Client: Which surface does this 93-residue minibinder cover on its target, the GspL cytoplasmic actin-ATPase-like domain-containing protein from Pseudidiomarina?

Target: MIDFTAPDTQAAPVILVRTWPNQDWLQRWLVPNTTLILSEQALLDVVAKPELVEQLPVTPYALHAELKLLDIEELPATIIQLGTARWVEMTLEASSYIVWDETSDV

Starting binder: SRVEIEAMVAIIPLVETATLYAKSGGKMSKEEILSEVAKRLAELEKKVAEKNMSDRAQRRPRLIRDRLNTQPEIILGRVDQLARLAVLEMKKQ

This is the structural model for those sequences.
């Protein structure tokens, strides 16, 4: 790839988490420039324990529509809120897209 | 703004299909979901072409079309996520 004149359109990898992963997982899988989206139980956990944000090596995002549906009024300021259209665009343009959901077992 | 309106219009095929899927209780097949997205996307593409809309307005429907044609499982995954939100909305009402 010739980077001298190459377009600056590198798509970010996206990971959506529905449950809060353990610390080792966070360090292993959240490489720089990963877009992290908090959803469902993971989102509720960080609302209940805002200090969990300090474990994250990247800035987390949350879907605004989901916050409203979960009746979340106060979210840690470091979490960036996305509109639904932007969420669709980001996740469709991502270089990779992975959903983490530990609730699926046995 | 016009940019925000254009962005919301572009995702209507996914959001409306997700709502139908949620209302069905998850009983739509993968083929039915993809067919519904394709139908709504075709309607949107026609309106975009008829109104001579901007290149930006055309970009997002083209992205959805491309994924639908080349990676339909990605479209299914987005419909599923949006349907999970639709279920939450239905429970609040």
């Amino acid at each position: 790839m010739i980077d001298f004149t190459a377009p600056d359109t590198q798509a970010a990898p996206v990971i959506l988490v529905r449950t809060w992963p353990n610390q080792d997982w966070l360090q292993r899988w959240l490489v720089p420039n990963t877009t992290l989206i908090l959803s469902e139980q993971a989102l509720l956990d960080v609302v209940a324990k805002p200090e969990l944000v300090e474990q994250l090596p990247v800035t987390p995002y949350a879907l605004h529509a989901e916050l409203k549906l979960l009746d979340i009024e106060e979210l840690p300021a470091t979490i960036i809120q996305l509109g639904t259209a932007r969420w669709v665009e980001m996740t469709l343009e991502a270089s990779s897209y992975i959903v983490w959901d530990e609730t699926s077992d046995v | 703004s016009r940019v925000e309106i254009e962005a919301m219009v572009a995702i209507i095929p996914l959001v409306e299909t997700a709502t139908l899927y949620a209302k069905s209780g998850g009983k739509m097949s993968k083929e039915e979901i993809l067919s519904e997205v394709a139908k709504r996307l075709a309607e949107l593409e026609k309106k975009v072409a008829e109104k001579n809309m901007s290149d930006r307005a055309q970009r997002r429907p083209r992205l959805i079309r491309d994924r639908l044609n080349t990676q339909p499982e990605i479209i299914l995954g987005r419909v599923d996520q949006l349907a999970r939100l639709a279920v939450l909305e239905m429970k609040k009402q």

Consultant: It covers hydrophobic helical patches around target W87, V88, L92 and L69, bordered by charged R18, E40, E89 and E93. Binder helices 1, 3 and 4 make the contacts. All structures and outcomes here are computed predictions, untested by experiment. Each mutant is compared with the parent, the best design so far.

Client: Binder L82, in helix 4, rests against target W87. Is L82R expected to increase affinity?

Consultant: No; a large decrease is expected, and the mutant cannot be placed reliably on the target. Burying a charge against tryptophan is probably costly.

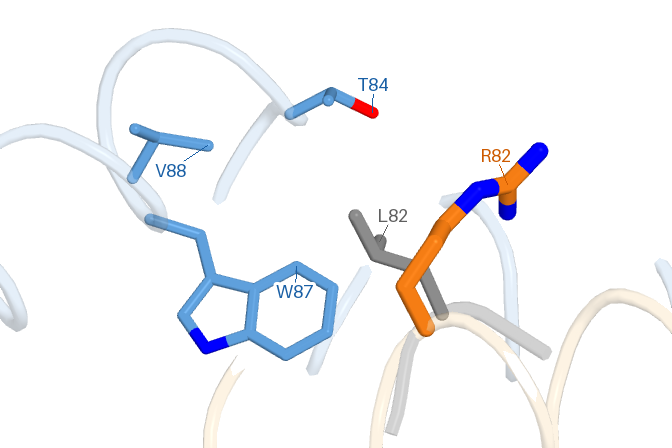
L82R beside target T84, W87 and V88, with the old side chain gray, the new one orange and target residues blue. Throughout, dashed lines are the polar contacts of just the one model drawn; some don't hold up in repeat predictions, and the text doesn't count them.

Client: In helix 3, R67 touches target L92 and hydrogen-bonds to its backbone. Where does R67M land relative to the parent?

Consultant: Far below it in the predictions. Methionine still touches L92 but cannot donate the hydrogen bond, which suggests that bond matters.

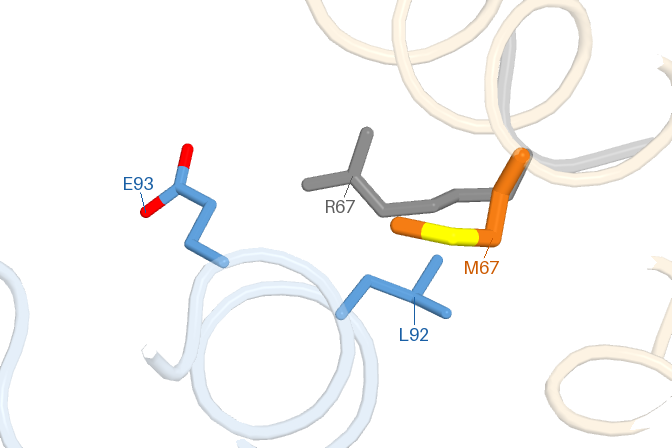
R67M with target L92 and E93.

Client: R84, in helix 4, lies against the like-charged target R18 and forms a salt bridge with target E40. Would R84N disrupt binding?

Consultant: Yes, severe disruption is predicted, with no dependable pose. Short, neutral asparagine presumably cannot replace the bridge.

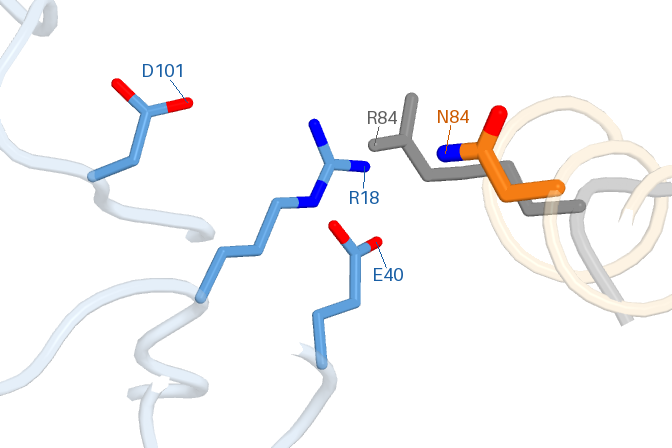
R84N with target R18, E40 and D101.

Client: I74, also in helix 4, only grazes target L92. Is I74F going to bind worse?

Consultant: No, it is predicted to bind better, and becomes the parent. Phenylalanine contacts target L92, A94, S96 and Y97, while binder I75 gains contact with L92. The ring seems to fill unused space.

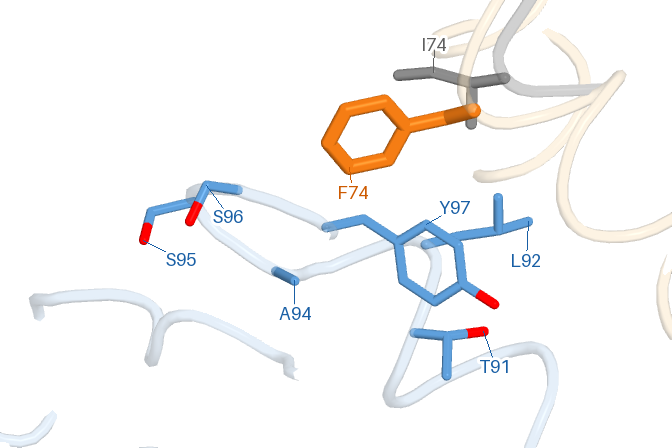
I74F with target L92, A94, S96 and Y97.

Client: A7, in helix 1, brushes target A85. Is A7Y harmful or helpful to the complex?

Consultant: Harmful, as modelled. Tyrosine finds no lasting partner, although binder R67 gains a hydrogen bond to the backbone of target A94. These contacts do not explain the decline.

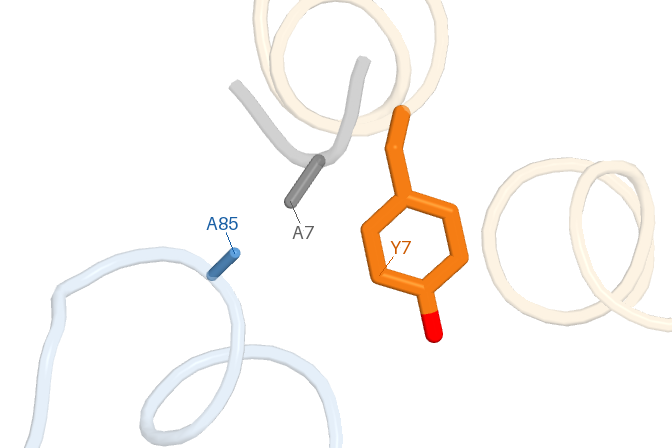
A7Y with target A85.

Client: G77, in helix 4, just reaches target Y97. Is G77I expected to increase affinity?

Consultant: No; a large decrease is expected. Isoleucine meets Y97, but binder F74 loses target L92, S96 and Y97. The added bulk probably crowds the ring out.

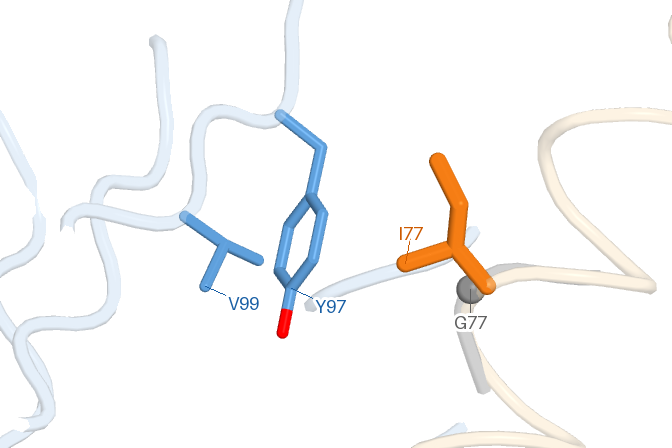
G77I with target Y97 and V99.

Client: R60, in helix 3, touches target A85, hydrogen-bonds to its backbone and forms a salt bridge with target E89. Where does R60I land?

Consultant: Above the parent in the predictions, so it is carried forward. Isoleucine lies against target E89, and binder R56 takes over the bridge, which may make R60's charge dispensable. Binder R67 also bonds to the backbone of target A94, while I75 loses target L92.

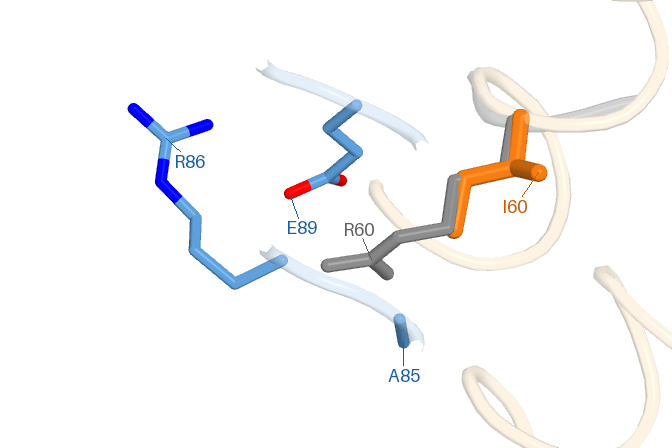
R60I with target A85, R86 and E89.

Client: Q81, in helix 4, contacts target L16 and W87 and hydrogen-bonds to R18 and S39. Would Q81M disrupt binding?

Consultant: No, predicted binding looks undisturbed, and the parent stays. Methionine keeps only the W87 contact. Perhaps the hydrogen bonds barely repay the cost of taking glutamine out of water.

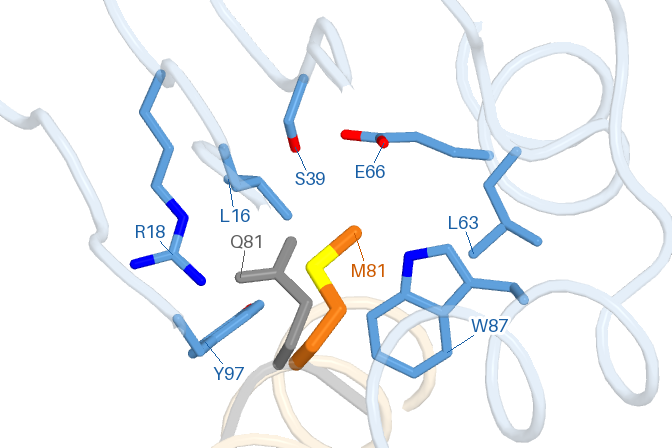
Q81M with target L16, R18, S39 and W87.

Client: Binder R84, still beside target R18, now bridges to both E40 and D101. Is R84P going to bind worse?

Consultant: Yes, far worse by prediction. Proline merely skims target L69, and helix 4 shifts its contacts: despite some new ones, binder D80 and Q81 lose their bonds to target R18. Losing the charge probably hurts, as with asparagine, and proline may also distort the helix.

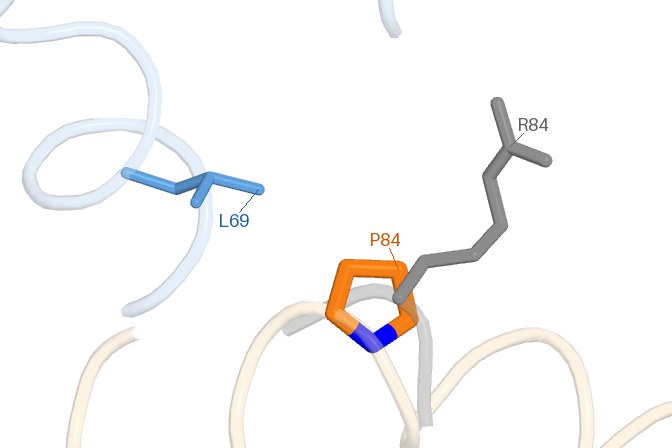
R84P near target L69, with the old binder laid onto the new pose.

Client: R59, in helix 3, forms a salt bridge with target E93. Is R59H harmful or helpful?

Consultant: Neither; it is predicted to be roughly neutral and is not kept. Histidine hydrogen-bonds to E93 and touches target E89, which binder I60 stops contacting. The exchanges may cancel.

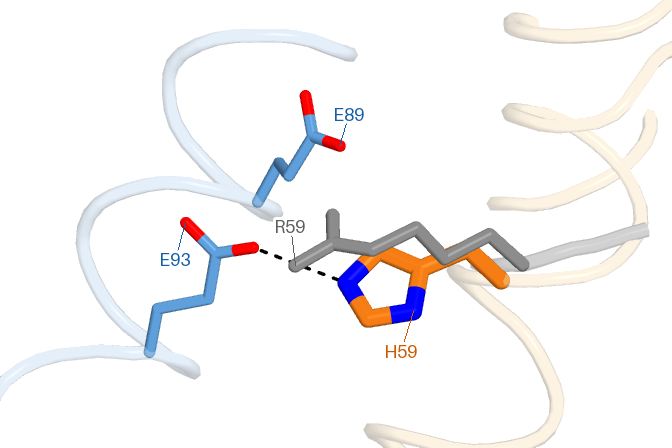
R59H with target E89 and E93.

Client: In this parent, F74 sits against target L92 and S96. Is F74Y expected to increase affinity?

Consultant: No; little change is expected, so phenylalanine stays. Tyrosine hydrogen-bonds to the backbone of target S95 and S96, apparently trading packing for polar contacts of similar worth.

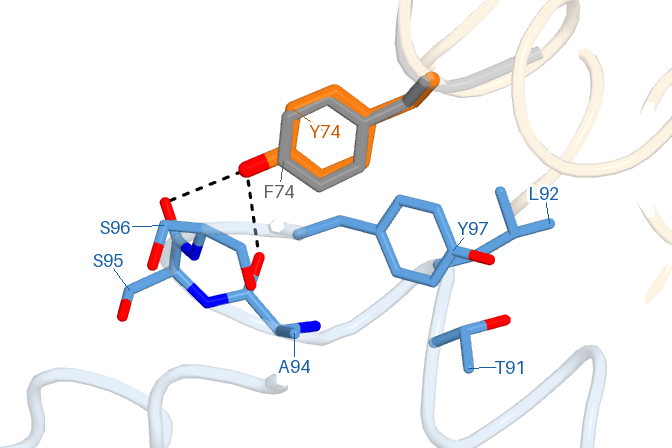
F74Y with target L92, S95 and S96.

Client: L85, in helix 4, leans on target E66 and L69. Where does L85F land relative to the parent?

Consultant: On par in the predictions, so leucine remains. The ring adds target L63, and binder Q81 gains a hydrogen bond to target E40. The site seems to accept extra bulk without rewarding it.

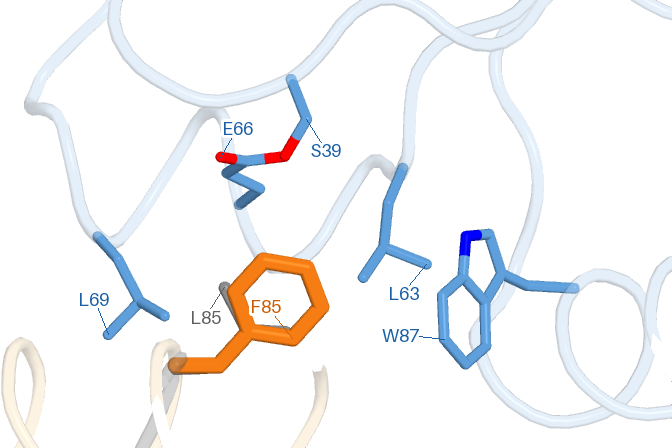
L85F with target L63, E66 and L69.

Client: R56, in helix 3, lies along target E89 and pairs with its charge. Would R56K disrupt binding?

Consultant: No, modelled binding is about the same, and the parent is unchanged. Lysine makes no persistent target contact, so this bridge appears dispensable, and is unlikely to be the whole explanation for R60I.

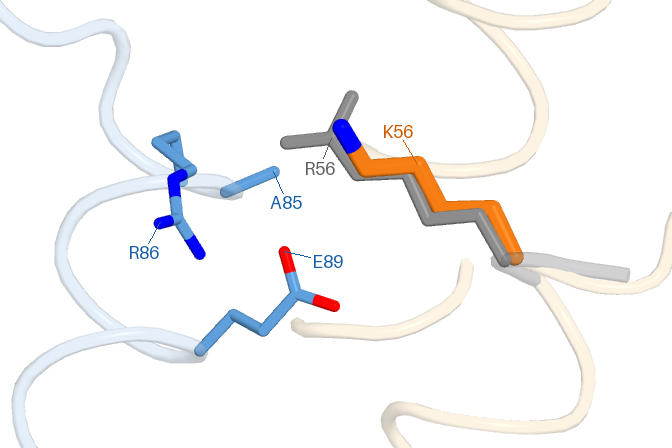
R56K with target A85, R86 and E89.

Client: R78, in helix 4, contacts target W87, T91, L92 and Y97, and hydrogen-bonds to T91's side chain and backbone. Is R78I going to bind worse?

Consultant: No, better binding is predicted, making this the parent. Isoleucine nestles among target W87, V88, T91 and L92. Binder M8, R59 and I64 gain packing against target A85, E93 and L92 respectively, while binder L14 and K92 each lose a contact. A compact nonpolar side chain likely suits this greasy patch better than a charged one.

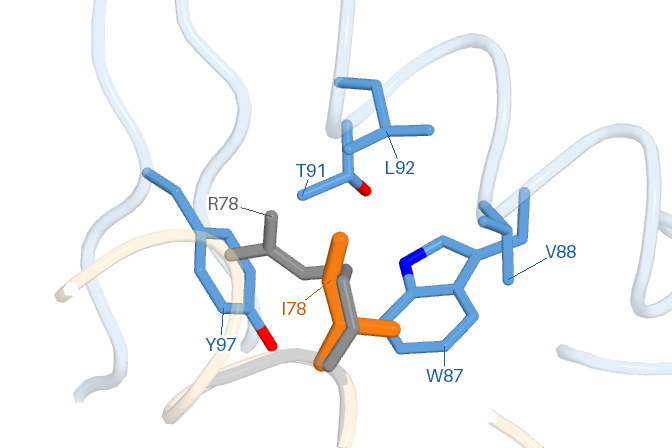
R78I with target W87, V88, T91, L92 and Y97.

Client: Binder R67 now hydrogen-bonds to the backbone of target L92 and A94, and still touches L92. Is R67F harmful or helpful?

Consultant: Harmful, the predictions say. Phenylalanine keeps the L92 contact without the bonds, and binder F74 loses target A94. As with methionine, packing alone seems insufficient.

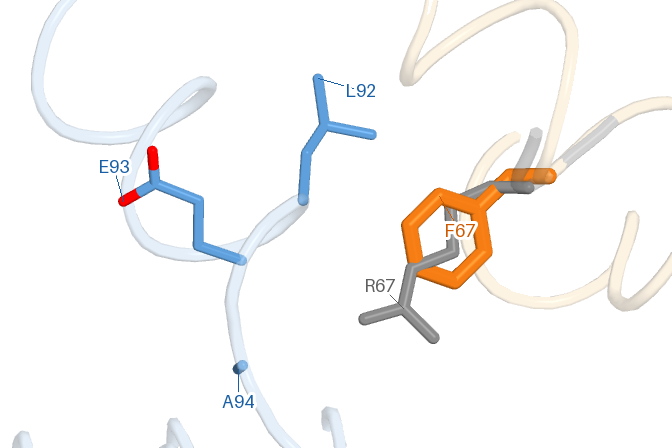
R67F with target L92, E93 and A94.

Client: E43, in helix 2, has no stable contact with the target. Is E43K expected to increase affinity?

Consultant: No; essentially no change is expected, and it is not kept. Lysine finds no partner either, probably because the position lies away from the interface.

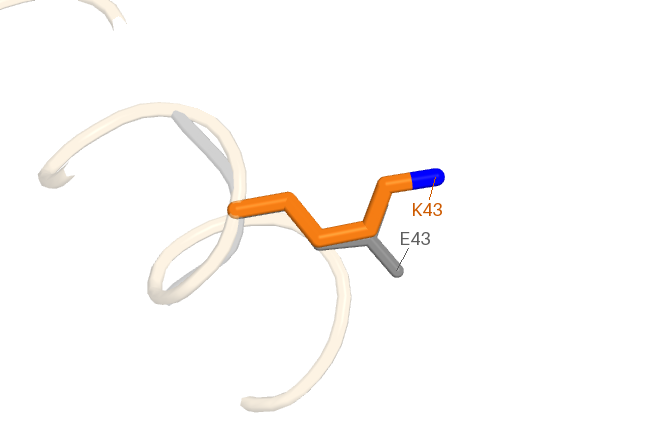
E43K, with no target residue close enough to draw.

Client: Which design is best overall?

Consultant: The one carrying I74F, R60I and R78I. It ranks far above the start, with a confidently predicted interface.

Final binder: SRVEIEAMVAIIPLVETATLYAKSGGKMSKEEILSEVAKRLAELEKKVAEKNMSDRAQRIPRLIRDRLNTQPEFILGIVDQLARLAVLEMKKQ

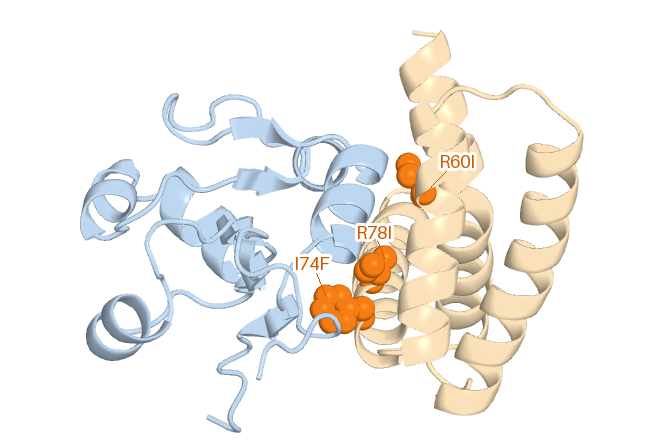
The final complex, with the target pale blue, the binder pale orange and side chains that differ from the start as orange spheres.

Client: So what does this target want from a binder?

Consultant: The predictions favor a nonpolar core, with binder I78 and L82 against target W87, an aromatic ring at binder position 74 near target S96, and isoleucine over arginine at binder position 60. Around that core they favor two binder arginines: R67, bonding to the backbone of target L92 and A94, and R84, pairing with target E40 and D101.

They tolerate the replacements tried at binder positions 43, 56, 59, 81 and 85, without clear gain. They argue against a positive charge at 82, bulk at 77, tyrosine at 7, and giving up the arginine at 67 or 84.